The target is a Barstar (barnase inhibitor) domain-containing protein from Streptomyces.

Target sequence: MAGESRGTTDDPAGRIVVVLDLDGVTDKAGLMDRCARDLTLPDWFGRNWDALADCLADPALWPEEAGERGLLLVVEGWRRYAETRPDEWQVAEEIFAEATDRGPGLFVTLGPGESSKRPPDQPG

Starting binder sequence: SIEETIEYNKTLIAELRIMIKRLEESGDNSERSKRLLRWHKQSLAIAEEMLEIYERMRERARQ

However plausible they seem, all structures and binding effects described here are computed predictions, not measurements.

What does L12G+E15S+L36R do to the starting design, our baseline? It is predicted to be deleterious. In the binder's first helix, Leu12 rests on target Leu110, Gly111 and Pro112, while Glu15 forms a salt bridge with target Arg79 and a hydrogen bond to the Gly113 backbone. In the second helix, Leu36 lies against target Glu93. The variant has no reliable bound model, but glycine and serine are probably too short to preserve the first helix's contacts.

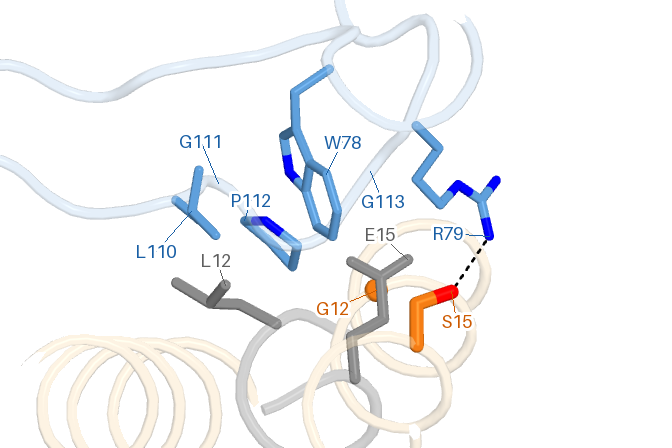
E15S and L12G near target Arg79 and Leu110 to Gly113, with old side chains gray, new ones orange and target residues blue. Each close-up shows one of several predicted models, with close polar atoms joined by dashes; the text goes by what most predictions agree on, which may be fewer bonds.

How does M19K+W39L+I46Y fare? This trial is predicted to be neutral, so the baseline stays. Binder Trp39 contacts target Glu93, Phe96, Ala97, Thr100, Val108 and Leu110 and hydrogen-bonds to the Val108 backbone, whereas leucine keeps only Glu93. Binder Lys19 loses methionine's packing against target Trp78 and Leu110. Gains nearby may compensate: binder Tyr46 settles against target Leu72 and Thr109, which isoleucine only grazes, and binder Gln42 takes over the bond to Val108.

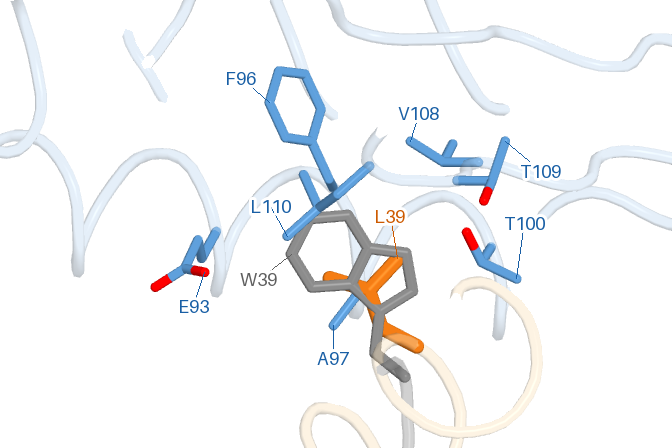
W39L among target Glu93, Phe96, Val108 and Leu110.

What should we expect from E15K+L16I? The pair is predicted to be strongly deleterious, and no dependable complex emerges. Lysine puts a positive charge where binder Glu15 pairs with target Arg79, plausibly turning attraction into repulsion. Isoleucine also reshapes the side chain that meets target Leu110, so the charge reversal cannot take all the blame.

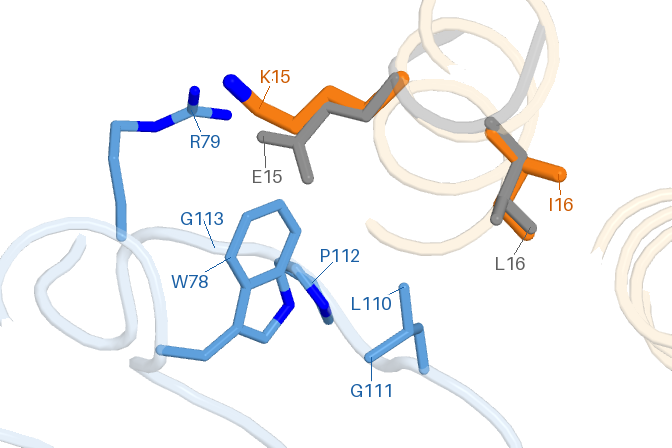
E15K and L16I laid onto the baseline pose, near target Trp78, Arg79 and Leu110.

Suppose we try L12I+W39F? The effect is predicted to be deleterious, with the binder's placement left uncertain. Phenylalanine lacks the ring NH with which binder Trp39 can bond to the backbone of target Val108. Isoleucine, branched close to the backbone, may also fit target Leu110 to Pro112 less comfortably than leucine.

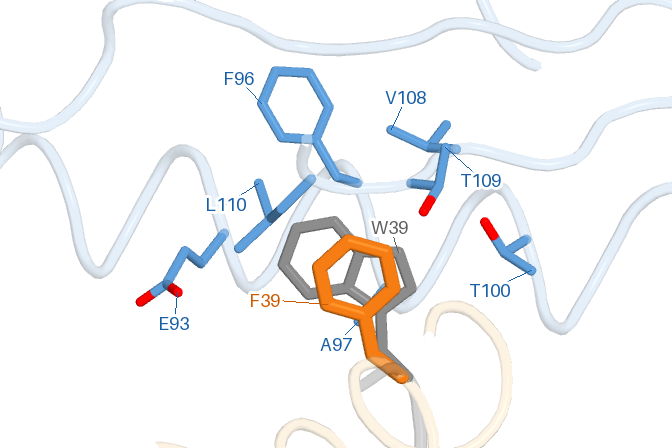
W39F beside target Phe96, Ala97, Val108 and Leu110.

Where does E4W+L36K+R38Y lead? It is predicted to be deleterious. Binder Glu4 only brushes target Lys117, but binder Leu36 packs against target Glu93, and binder Arg38 pairs with target Asp101. Tyrosine cannot make that salt bridge, which is one possible cost, although the new contacts cannot be modelled reliably.

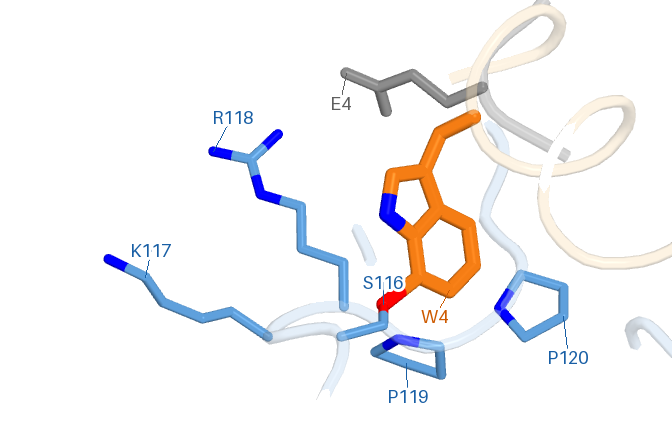
E4W near the target stretch from Ser116 to Pro120.

And what of W39F+I53V? This combination is also predicted to be deleterious and yields no trustworthy pose. It shrinks both the binder's large ring at target Phe96 and Val108 and its side chain against target Pro12. Reduced packing could be responsible, but neither replacement is tested alone.

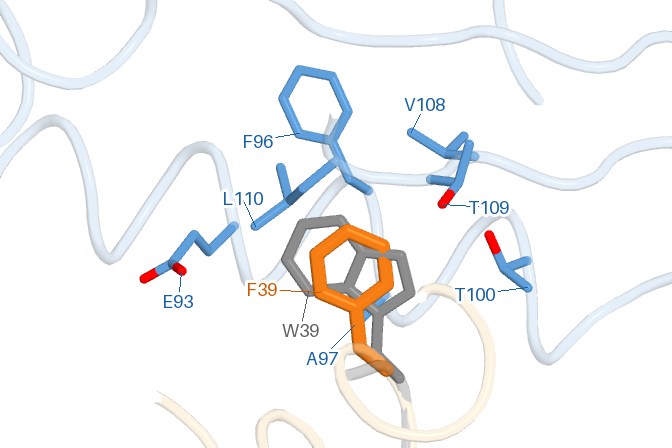
W39F with target Glu93, Phe96, Thr100 and Val108.

What follows from E15K+R38M+Y54F? The trial is predicted to be strongly deleterious. Binder Tyr54 hardly reaches target Asp10, so suspicion falls on the other two replacements, which remove the salt bridges to target Arg79 and Asp101. No clear bound structure is available to check this, though both variants carrying E15K fare very poorly.

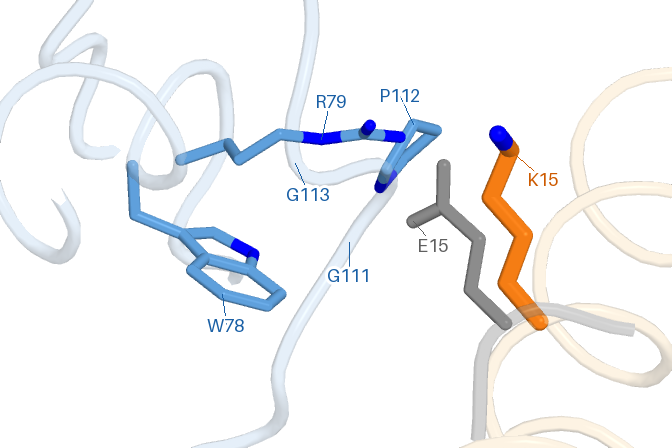
E15K beside target Trp78, Arg79 and Gly113.

How does the binder respond to E4L+Y8R+L36K? These replacements are predicted to be deleterious. Binder Tyr8 lies against target Glu76 and Pro112 and hydrogen-bonds to Glu76. Arginine might seem a natural partner for that glutamate, as might lysine at binder position 36 for target Glu93, yet the variant finds no convincing pose. Opposite charge may not repay the lost packing.

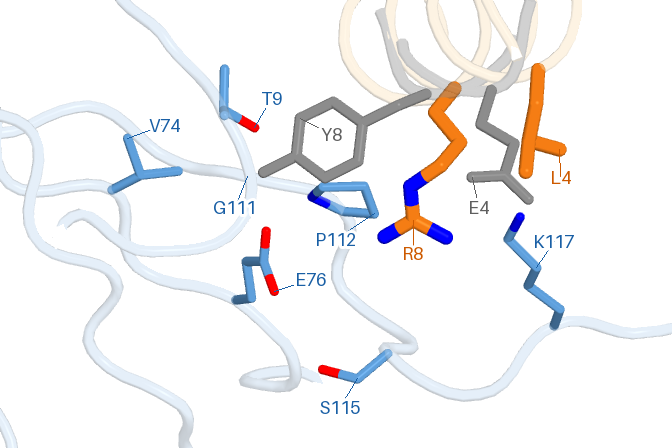
Y8R and E4L laid onto the baseline pose, near target Glu76, Pro112 and Lys117.

What about R38Y+S43H? The outcome is predicted to be strongly deleterious, and the binding geometry is unresolved. Binder Ser43 sits close against a target strand, hydrogen-bonding to Thr109 and the backbone of Leu110. A histidine ring may be too bulky there, and the salt bridge to target Asp101 is removed at the same time.

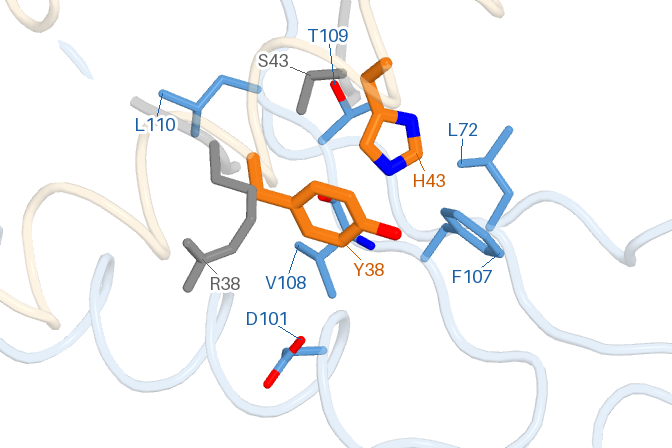
S43H and R38Y with target Asp101, Thr109 and Leu110.

What happens with R35L+S43Y+Y54K? It too is predicted to be strongly deleterious. In the baseline, binder Arg35 leans on target Ala97 and Glu98, while binder Tyr54 is peripheral. Without a reliable model of the variant we can only infer a cause, but a second large ring in place of Ser43 again suggests crowding against the target strand.

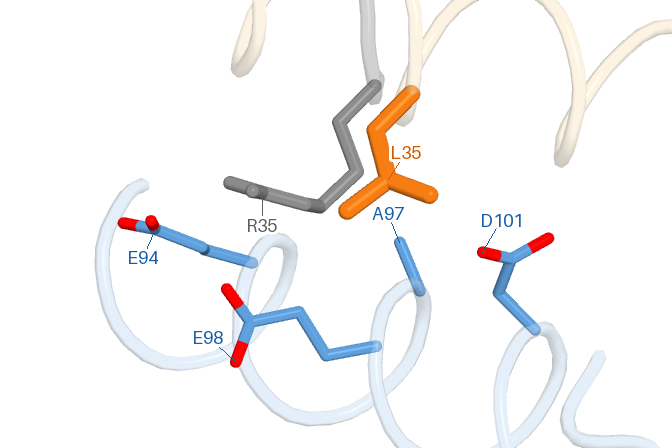
R35L facing target Glu94, Ala97, Glu98 and Asp101.

How might R32Y+W39L+H40R turn out? The set is predicted to be deleterious. It gives up binder Arg32, which contacts target Gln90 and pairs with Glu94, along with the broad packing surface of binder Trp39. Binder His40 only skims target Glu93 and Leu110, and the pose is too uncertain to show what arginine does in its place.

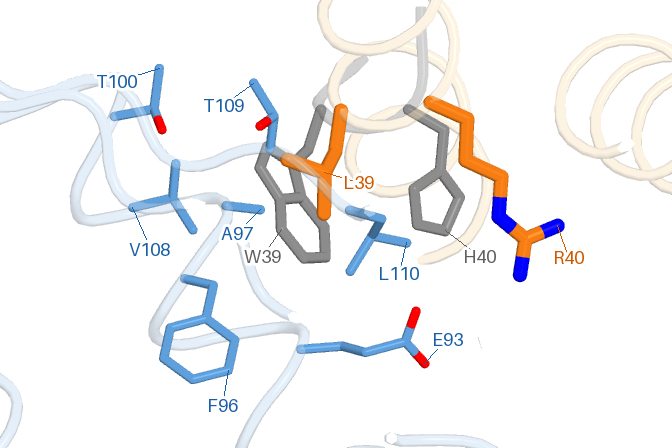
W39L and H40R near target Glu93, Phe96 and Leu110.

What, then, of W39F+H40R? This pair is predicted to be strongly beneficial and becomes the baseline. Binder Phe39 keeps tryptophan's contacts with target Glu93, Phe96, Val108 and Leu110, though not those with Ala97 and Thr100 or the backbone bond. Binder Arg40 turns a marginal contact into a salt bridge with target Glu93. Elsewhere, binder Tyr8 trades target Glu76 for Glu114, and binder Glu15 loses its bond to target Gly113.

Since W39F appears in two deleterious trials, the new salt bridge is the likeliest source of the gain. Yet H40R does not rescue the previous trial, so it may need an aromatic neighbour at position 39, or Arg32 left in place.

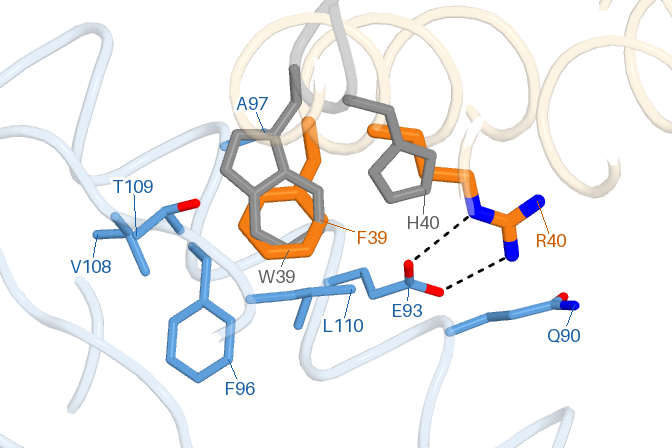
W39F and H40R near target Glu93, Phe96, Val108 and Leu110.

What does L12A+A47H+I53V do to this baseline? It is predicted to be beneficial, and all three replacements are carried forward. Binder Ala47 has no lasting target contact, whereas histidine packs against target Thr109 and hydrogen-bonds to both it and the Leu110 backbone. Binder Ala12 loses target Leu110 but keeps Gly111 and Pro112, and binder Val53 still meets target Pro12. The pose shifts, returning binder Tyr8 to target Glu76 and adding Val74. The new bonds from His47 are an appealing explanation, though the smaller side chains may also help the helices settle.

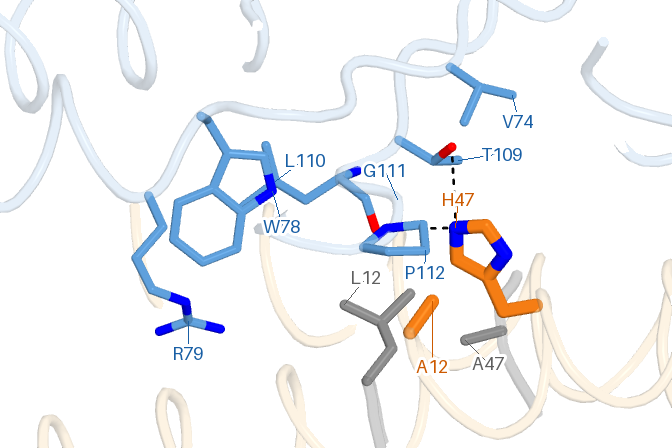
L12A and A47H along target Thr109 to Pro112.

What is the effect of R40H+S43E? It is predicted to be strongly deleterious. At binder position 40, the salt bridge with target Glu93 gives way to a hydrogen bond. Binder Glu43 retains serine's contacts with target Thr109 and the Leu110 backbone, but binder Leu16 and Phe39 lose Leu110, and binder Ile46 loses Thr109. Despite new packing by binder Met19 and Arg35, the missing charge pair and a longer side chain against the strand may both be costly.

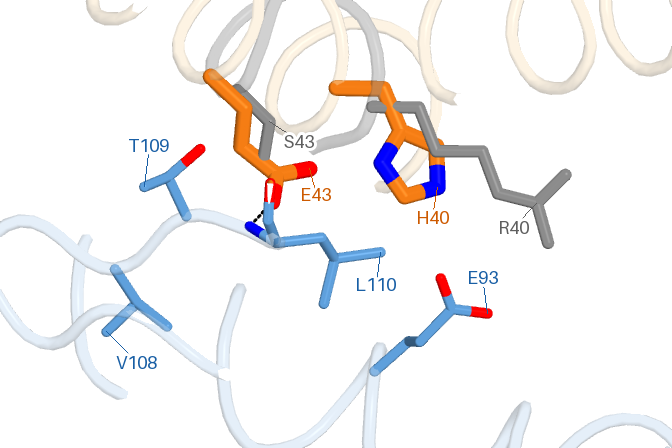
S43E and R40H with target Glu93, Thr109 and Leu110.

How does I2K+Y8H+S43D compare? This trial is predicted to be deleterious. Binder position 2 makes no steady contact either way. Binder His8 touches target Gly111 and Pro112 but lacks tyrosine's hold on Val74 and Glu76, while binder Asp43 bonds to target Thr109 instead of the Leu110 backbone. The binder shifts, and its Glu15 loses the bond to target Gly113, so either interface replacement could be responsible.

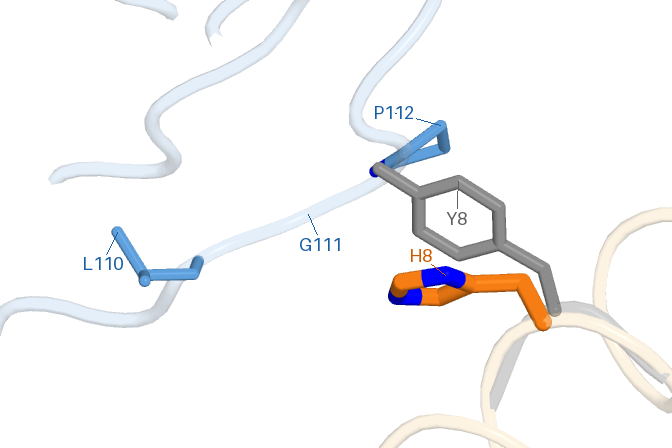
Y8H near target Leu110, Gly111 and Pro112, with the old binder laid onto the new pose.

Suppose the replacements are Y8Q+R40F? They are predicted to be strongly deleterious, leaving no credible bound arrangement. Phenylalanine cannot form a salt bridge with target Glu93, and glutamine has no ring to lay against target Val74, Glu76 and Pro112. Each helix probably loses an anchor.

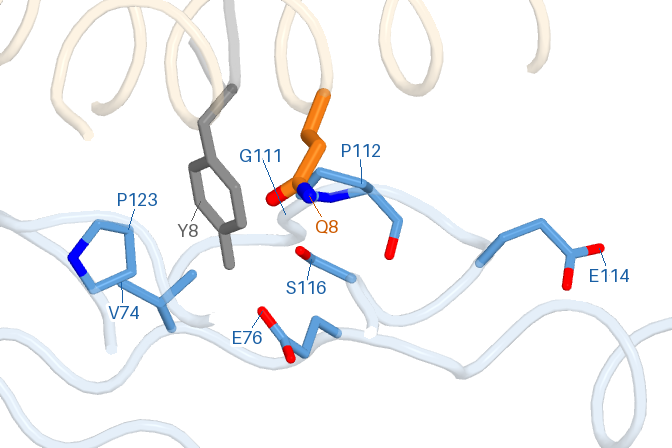
Y8Q laid onto the baseline pose, near target Val74, Glu76 and Pro112.

What comes of S1K+I2Y+F39L? The combination is predicted to be deleterious. Binder positions 1 and 2 have no stable target contact before or after, which points toward F39L. Leucine keeps target Phe96, Ala97 and Leu110 and adds Glu93, but loses Val108, and binder His47 lets go of target Thr109. An aromatic ring may seat this helix better against the strand.

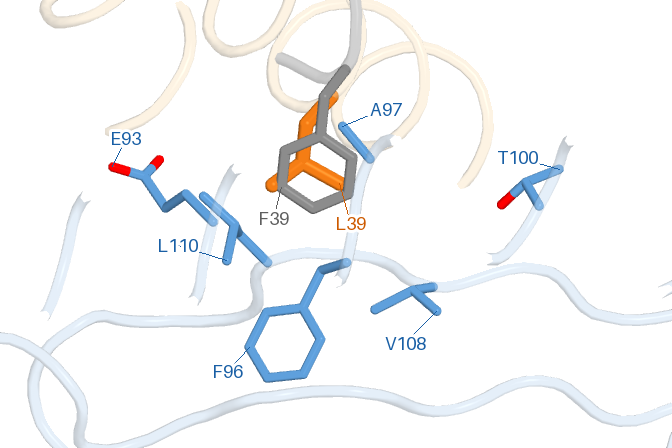
F39L among target Glu93, Phe96, Ala97, Val108 and Leu110.

The best design overall carries L12A+W39F+H40R+A47H+I53V, a set predicted to be strongly beneficial relative to the start.

Final binder sequence: SIEETIEYNKTAIAELRIMIKRLEESGDNSERSKRLLRFRKQSLAIHEEMLEVYERMRERARQ

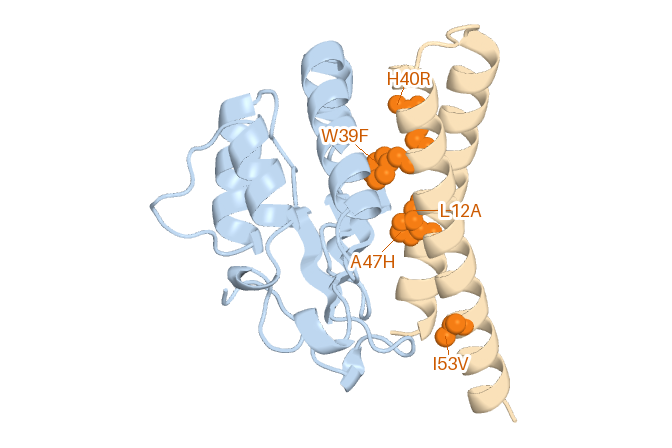
The whole final complex, with the target pale blue, the binder pale orange and side chains that differ from the start as orange spheres.

So what does this target want from a binder? The predictions favor a second helix with phenylalanine at position 39, against target Phe96, Ala97, Val108 and Leu110, together with arginine at 40 to pair with target Glu93. Along target Thr109 and Leu110, they favor a small hydrogen-bonding serine at binder position 43 and a longer-reaching histidine at 47. Binder arginines at 32, 35 and 38 face the acidic target helix that carries Glu94 and Asp101.

On the first helix, the favored design keeps Tyr8 for target Val74, Glu76 and Pro112, an acidic Glu15 for target Arg79, and nonpolar Leu16 and Met19 for target Leu110 and Trp78. Alanine suffices at binder position 12, as does valine at 53. Because every trial combines replacements, lessons about single positions remain inferences. With that caution, the predictions argue against a positive charge at binder position 15, bulky or acidic side chains at 43, leucine at 39 without compensating contacts, and giving up the binder's Tyr8, Arg38 or Arg40.